# A nanobody against the tryptophan synthase alpha chain

The site on the tryptophan synthase alpha chain of *Methanosarcina barkeri* posed a mixed chemical problem. Hydrophobic strand residues lay among loops bearing charges of both signs, so a binder had to cover nonpolar surface while finding partners for the polar groups it buried. All structures and binding outcomes here were computed, not measured.

Target: MERQKISEKFSELREKKEGALICYVMAGDPSAEKTGEIVKALVNGGADIIELGFPFSDPVADGPTIQVAGQRSLAAGMDTQRYFELIKNLDVGIPLVCMTYYNPVFRYGVEKFVEKAADAGISGLIVPDIPVEEAADLKNSCEKHGLDLIFLIAPTTTEGRVQKILERGSGFLYLVSRLGVTGAREDVSSSTRELLSRVETGLPKAVGFGISTGEQAAEVRDAGADAVIVGSAFVKIIDEGKDVNERLEALAKELKSGIKRAS

Starting nanobody: QVQLQESGGGLVQAGGSLRLSCAASGSSIRNYDVDWDRQAPGKQRELVATISSEGNTYYADSVKGRFTISRDNAKNTVYLQMNSLKPEDTAVYYCNAYDIRRPALGEEYWGQGTQVTVSS

Here is the predicted structure of the unmutated complex.
């Protein structure tokens, strides 16, 4: 199975002068079969990259929306082998990114996990709870198998850590800064604008946390982002269970319209 | 489930000081990043200060040098020390807790807010 690399997707979009839409959903929520339909709906709506969550039963590690989605996935029978089988069988050509916590990777075996992820056609990993200082083995495995390792940066990230992230990260940078629907802010925060402007890199900058509308995506784009990352808004549609594919496609289309404009 | 309760607001004269508290219950705050935001009448809510779970801080330019954010994980509480207060600091102040490790979802918890009024 050949899927587009993350760098190839961003190069394509740069030629079109478009920002990228990155959509997060929990793999296997509500079922493996439904995940295939969900991913297709997001792609039809304009998703450029799909981030697929790895379900894990740690109720203190996720907020309520992801905890319920993870619980539904586990209850439907999702496990590590089925996760890789699901992804391998998805009929989409855009990059897929695995979002997981470090403990499942470590328990499975870092090299083995990365090898299986590459075999499944995953283009990159996000492991948000491993600090860059402790990620050398994971980074080496990802390089060996041709996977990007994506790190998070926030306004509170120290200058020294930013430099290590710029040295070790690939694919894109995940800028954690808040806008929009679940926060009280209706505008791009000054901290987000500052972070976007001061992190100088050749890697695309993707902004996530609380984005749910095309207007918010456009604000993020105007602030200098190369991509927007949206998760909870899609997961809530899946949880509600009514007209899911139509609503997912419509929201993705709205968000893509906001982010794709020239910056 | 994290619940947040702000306290310490009130009326103060310009040049004065206040210390706001954000007490968390239901779960430990130690793994959360915490913001203080404020909303003045007729304005959008704005970020004032952030403290990461590791204790690193960020301040908006308008308050830098005057405000200090801190955390005491043993007391499950985050503080905002506000010095050299100006009438422009008048607002409802909110604390907000979120886990940076789940950025795509924007899962967050808000307090109800506490009023700070700075008279000239």
């Amino acid at each position: 199975m050949e899927r587009q690399k993350i760098s190839e997707k961003f190069s394509e979009l740069r030629e079109k002068k478009e920002g990228a839409l990155i959509c997060y959903v929990m793999a296997g929520d509500p079922s493996a079969e439904k995940t295939g339909e969900i991913v297709k709906a997001l792609v039809n709506g304009g998703a450029d990259i799909i981030e697929l969550g790895f379900p894990f039963s740690d109720p203190v590690a996720d907020g309520p929306t992801i905890q319920v989605a993870g619980q539904r996935s586990l209850a439907a029978g999702m496990d590590t082998q089925r996760y890789f089988e699901l992804i391998k069988n998805l009929d989409v050509g855009i990059p897929l990114v695995c979002m997981t916590y470090y403990n499942p990777v470590f328990r499975y075996g870092v090299e083995k996990f990365v090898e299986k992820a590459a075999d499944a056609g995953i283009s990159g990993l996000i492991v948000p709870d491993i600090p860059v200082e402790e990620a050398a083995d994971l980074k080496n495995s990802c390089e060996k198998h041709g996977l990007d390792l994506i790190f998070l940066i926030a306004p509170t990230t120290t200058e020294g850590r930013v430099q290590k992230i710029l040295e070790r990260g690939s694919g894109f940078l995940y800028l954690v800064s808040r806008l929009g629907v679940t926060g009280a802010r209706e505008d791009v925060s000054s901290s987000t604008r500052e972070l976007l402007s001061r992190v100088e890199t050749g890697l695309p900058k993707a902004v996530g946390f609380g984005i749910s509308t095309g207007e918010q995506a456009a604000e993020v784009r105007d602030a200098g982002a190369d991509a927007v990352i949206v998760g909870s808004a899609f997961v809530k549609i899946i949880d509600e269970g009514k007209d899911v594919n139509e609503r997912l496609e419509a929201l993705a289309k709205e968000l893509k319209s906001g982010i794709k404009r020239a910056s | 489930q994290v619940q947040l309760q702000e306290s310490g607001g009130g009326l103060v004269q310009a040049g004065g000081s206040l210390r706001l508290s954000c007490a968390a219950s239901g779960s430990s705050i130690r793994n959360y990043d915490v913001d203080w935001d404020r909303q003045a009448p007729g304005k959008q809510r704005e970020l004032v200060a952030t403290i990461s779970s590791e204790g690193n801080t960020y301040y908006a330019d308008s308050v830098k040098g005057r405000f200090t954010i801190s955390r005491d994980n043993a007391k499950n509480t985050v503080y905002l020390q506000m010095n050299s207060l100006k009438p422009e600091d008048t607002a409802v102040y909110y604390c907000n807790a979120y886990d940076i490790r789940r950025p795509a979802l924007g899962e967050e918890y808000w307090g109800q807010g506490t009023q700070v009024t700075v008279s000239s």

Numbering runs sequentially along each chain, not by an antibody scheme. Each step mutated the incumbent, the best nanobody so far.

## Step 1. E107->D

In the binder's CDR3, E107 lay against target G63 and P64 and hydrogen-bonded to T65. There was reason to expect that E107->D left binding about the same, and the incumbent stayed. Aspartate still bonded to T65 and reached the backbone of target I66, so either acid seemed to suit this helix end.

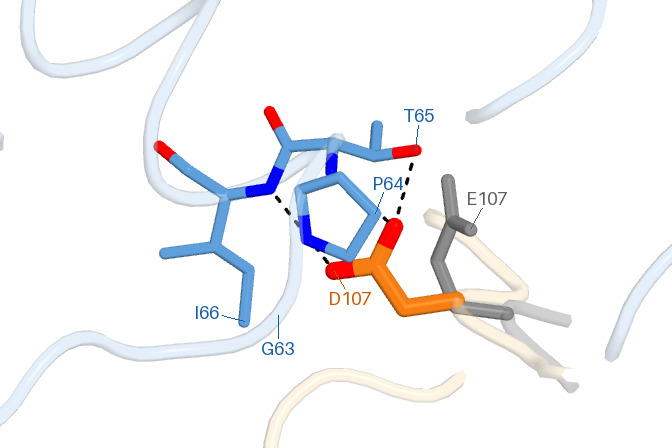
E107->D beside target G63, P64, T65 and I66, with the old side chain gray, the new one orange and target residues blue. Each close-up shows one of several predicted models, with close polar atoms joined by dashes; the text follows the consensus of the predictions, so the two can differ.

## Step 2. P103->S

P103 in CDR3 rested on target L152, Y174 and V176. Predicted binding worsened with P103->S, which was set aside. Serine only grazed target F209, probably lacking the nonpolar bulk to replace the ring.

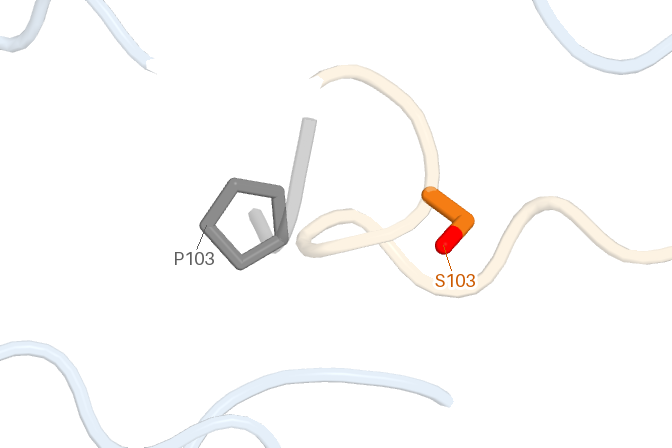
P103->S, with the old binder laid onto the new pose and no target residue near enough to draw.

## Step 3. N96->W

N96, at the base of CDR3, hydrogen-bonded to target R178. With N96->W, the direction of predicted binding was downward, and asparagine stayed. Tryptophan lay against target R178 and V181, apparently a poor exchange for the hydrogen bond.

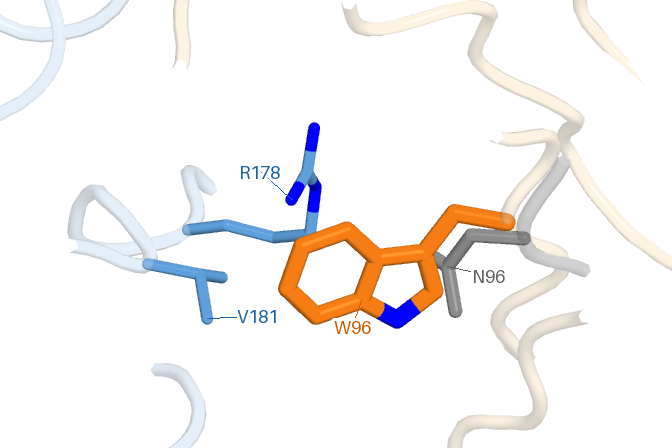
N96->W with target R178 and V181.

## Step 4. R102->M, P103->S and E107->D

In CDR3, R102 formed a salt bridge with target D62 and hydrogen bonds with A61 and Y101. P103 and E107 retained their starting contacts. The three mutations were estimated to boost binding, and this variant became the incumbent.

M102 lay against target D62 and I66, S103 hydrogen-bonded to R178, and D107 engaged the backbone of G63, T65 and I66. Since serine alone had hurt and aspartate alone had been neutral, methionine may have let the loop settle differently, although it was never tested alone.

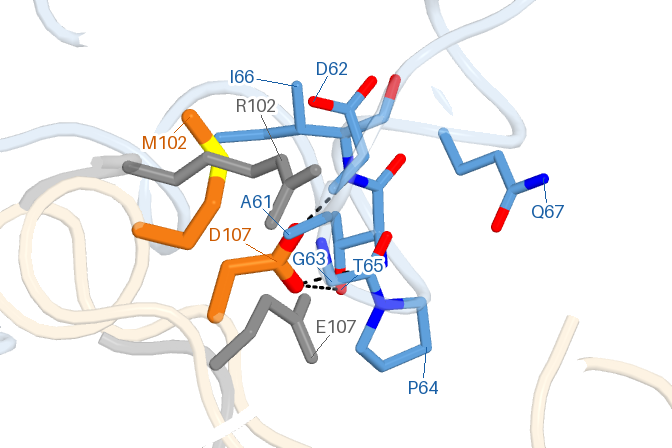
E107->D and R102->M beside the target stretch from A61 to Q67.

## Step 5. L105->Q and G106->S

Binder L105 touched target Y24, I66 and G231, and both it and G106 hydrogen-bonded through their backbones to S232. The double mutant was expected to bind far less avidly than the incumbent and was dropped. Q105 bonded to target E51 and S106 touched F209, but the S232 bonds vanished. Either mutation could have loosened that anchor.

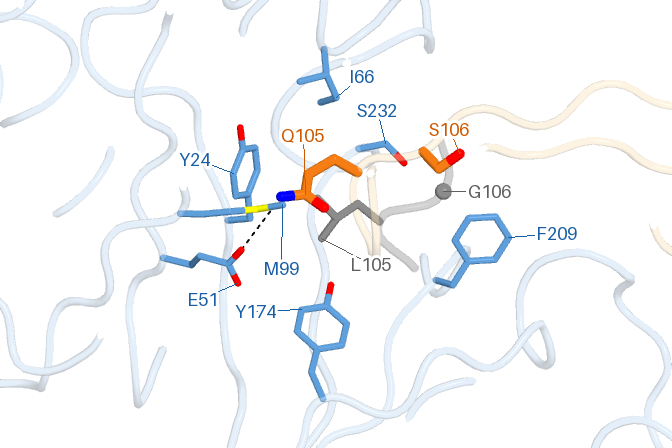
L105->Q and G106->S among target residues including Y24, E51, F209 and S232.

## Step 6. D99->S

D99 in CDR3 touched target A61. In the D99->S variant, the modelled interaction was strengthened, making it the incumbent. Serine kept that contact and added a hydrogen bond to the A61 backbone. A small hydroxyl probably suited this spot better than a negative charge near target D62.

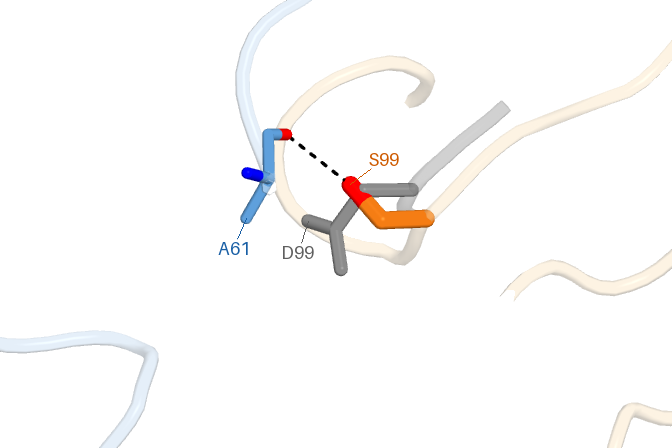
D99->S with target A61.

## Step 7. Y32->F, Y98->D and I100->F

Y32 in CDR1 hydrogen-bonded to the backbone of target V60. In CDR3, Y98 leaned on target R178, and I100 on L152, A154 and V176. There was reason to expect much weaker binding from these mutations, and none was kept.

The pose shifted. D98 formed a salt bridge with target R178, but binder N96 lost its bond there, F32 could not bond to target V60, and F100 lost V176. The new ion pair apparently did not compensate, though no single cause could be assigned.

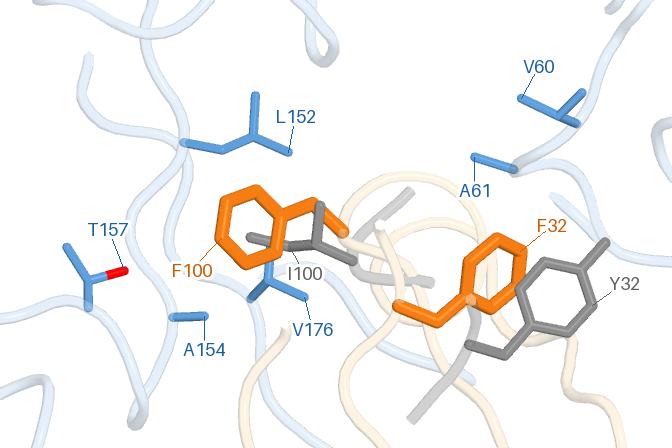
I100->F and Y32->F with target residues including V60, A61, L152, A154 and V176.

## Step 8. R101->M and L105->T

Binder R101 paired with target D62 and touched A61, M99 and Y101, while L105 lay against Y24 and M99. Computed binding worsened sharply with the pair, and the incumbent stood. In a shifted pose, M101 made only packing contacts, and T105 kept target Y24 but exchanged M99 for I66. The lost salt bridge and the shorter side chain at 105 were both plausible causes.

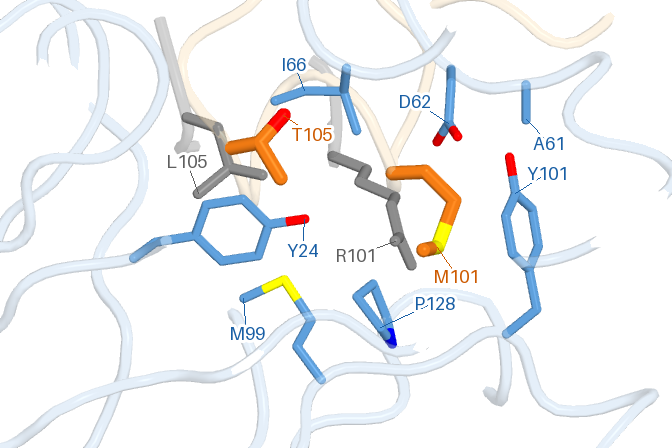
R101->M and L105->T with target residues including Y24, D62, I66 and M99.

## Step 9. L105->Y and D107->L

Binder L105 sat between target Y24 and M99, and D107 hydrogen-bonded to T65 and I66. Predicted binding fell steeply with these mutations, which were discarded. No reliable pose emerged, so contacts could not explain the result. On chemical grounds, leucine could not have replaced the carboxylate's hydrogen bonds.

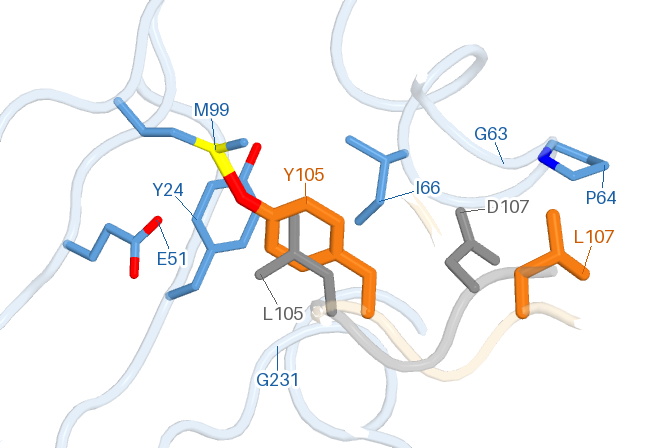
L105->Y and D107->L with target residues including Y24, G63, P64, I66 and M99.

## Step 10. Y32->W and Y109->W

Binder Y32 bonded to the backbone of target V60, while Y109 in CDR3 covered G63 and P64 and bonded to Q67. The two tryptophans were estimated to improve binding, giving a new incumbent.

W32 preserved the V60 bond. W109 still covered target G63 and P64 but now bonded to the D62 backbone. Framework residues Q44 and R45 also reached target E186 and R185, respectively. The broader interface may explain the gain, which neither mutation could claim alone.

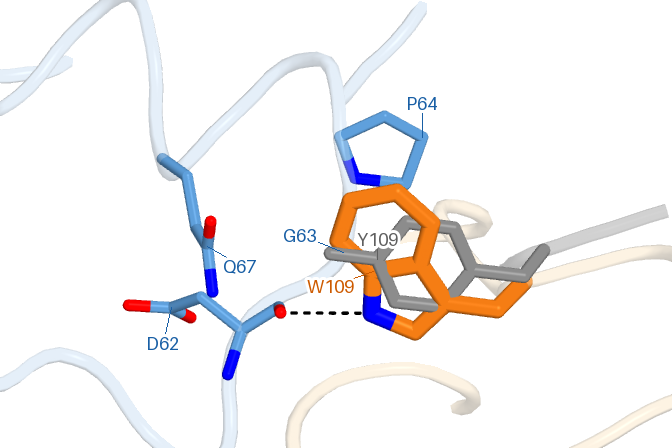
Y109->W with target D62, G63, P64 and Q67.

## Step 11. D35->W and L105->Y

D35 in CDR1 formed salt bridges with target R178 and R185, and L105 touched Y24 and M99. This mutant was expected to bind far less avidly than the incumbent and was rejected. Y105 added hydrogen bonds to target E51 and Y174, but W35 merely lay against R178 and G180, and the Q44 and R45 framework contacts disappeared. Losing the charge pairing probably contributed.

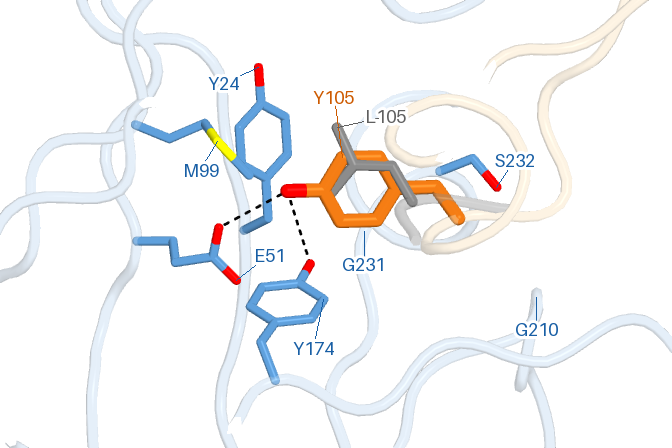
L105->Y among target residues including Y24, E51, M99 and Y174.

## Step 12. Y58->Q and L105->N

Y58 in CDR2 had no consistent target contact, whereas L105 retained Y24 and M99. In this variant, the modelled interaction was weakened, so neither mutation was kept. Q58 likewise found no steady partner, and N105 left target Y24 and M99 for I66. Lost nonpolar packing at 105 was the likelier cause, though not an isolated one.

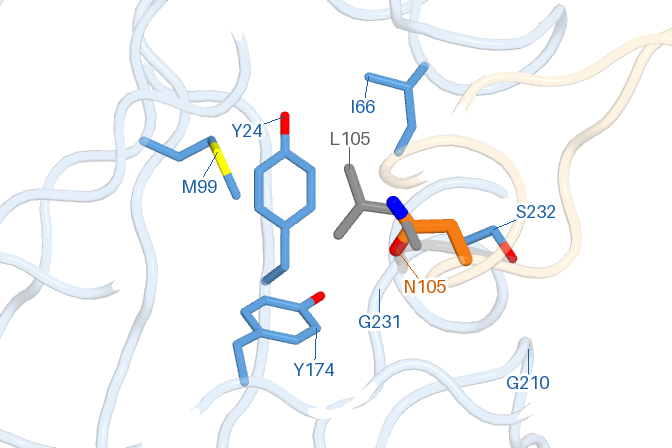
L105->N among target residues including Y24, I66, M99 and S232.

## Step 13. S27->R, S99->M and L105->I

S27 in CDR1 had no lasting contact, S99 bonded to the backbone of target A61, and L105 touched target Y24 and M99. There was reason to expect much weaker binding from this combination, and the incumbent remained.

R27 gained a salt bridge with target D58, but the new methionine lost the A61 hydrogen bond and I105 lost contact with target M99. Binder D35 and D37 also lost their salt bridges to target R185. These scattered losses seemingly outweighed the added ion pair.

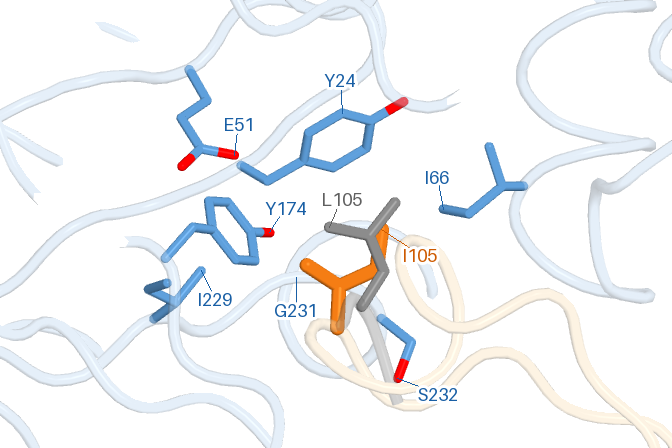
L105->I among target residues including Y24, I66, G231 and S232.

## Step 14. R101->K

Binder R101 paired with target D62 and touched A61, M99, Y101 and P128. Predicted binding worsened with R101->K, and arginine stayed. Lysine preserved the salt bridge but lost target A61 and Y101, suggesting that the broad guanidinium group mattered beyond its charge.

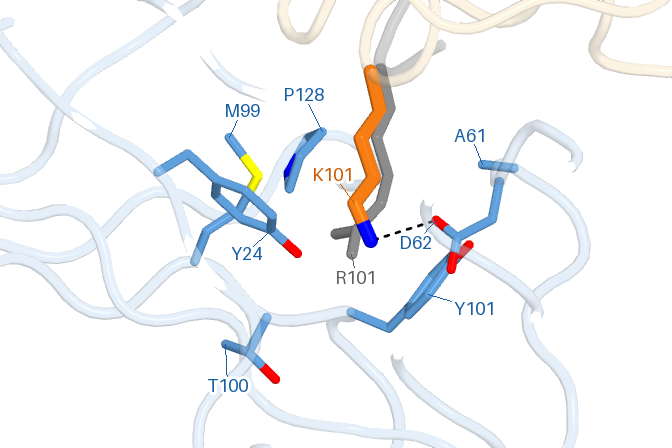
R101->K with target residues including A61, D62, M99, Y101 and P128.

## Step 15. W32->Y, E108->R and W109->Y

Binder W32 and W109 bonded to the backbones of target V60 and D62, respectively, and E108 in CDR3 paired with R178. With all three mutated, predicted binding dropped steeply, and the incumbent held.

The tyrosines resumed their earlier bonds, the Q44 and R45 framework contacts vanished, and R108 scarcely reached target P64 and R178. Repulsion between the arginines probably compounded the reversal of step 10.

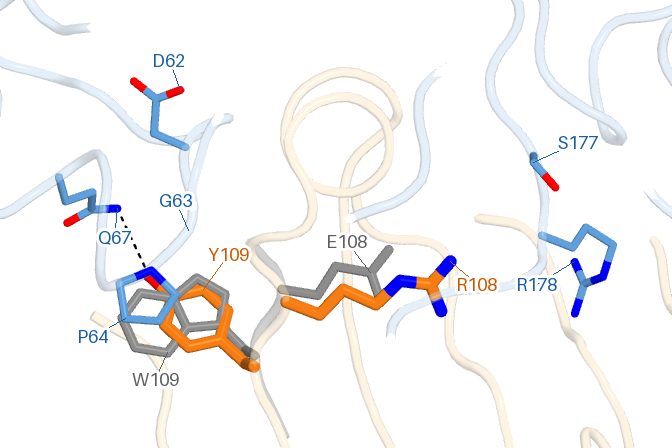
W109->Y and E108->R with target residues including D62, G63, P64, Q67 and R178.

## The resulting design

The best design came from step 10 and carried Y32->W, D99->S, R102->M, P103->S, E107->D and Y109->W. It was predicted to bind far better than the start, with a confidently modelled interface.

Final nanobody: QVQLQESGGGLVQAGGSLRLSCAASGSSIRNWDVDWDRQAPGKQRELVATISSEGNTYYADSVKGRFTISRDNAKNTVYLQMNSLKPEDTAVYYCNAYSIRMSALGDEWWGQGTQVTVSS

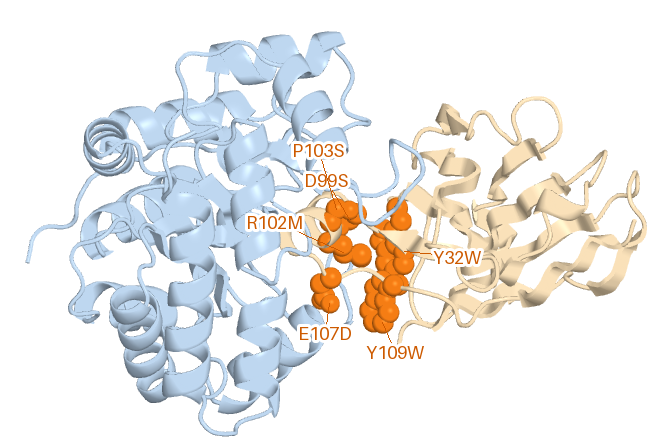
The final complex, with the target pale blue, the binder pale orange and side chains that differ from the start as orange spheres.

## What this target asked of a binder

The predictions favored acidic and polar partners for the target's arginines: binder D35, N96, S103 and E108 at R178, and D35 and D37 at R185. Along the target stretch from V60 to I66, they favored a small hydroxyl at binder position 99, arginine at 101 and an acid at 107. Tryptophans at 32 and 109 were favored as a pair, as was methionine at 102 in company with S103 and D107.

On the nonpolar strands, the preferred designs kept binder I100 against target L152 and A154, and L105 against Y24 and M99, with the backbone of L105 and G106 bonded to S232. Every variant replacing L105 fared worse, although each carried other mutations too.

The predictions argued against tryptophan at binder position 96, lysine at 101 and serine at 103 on its own. Less directly, they argued against removing the acids at 35, 107 or 108, or accepting a new salt bridge at the cost of established hydrogen bonds and packing.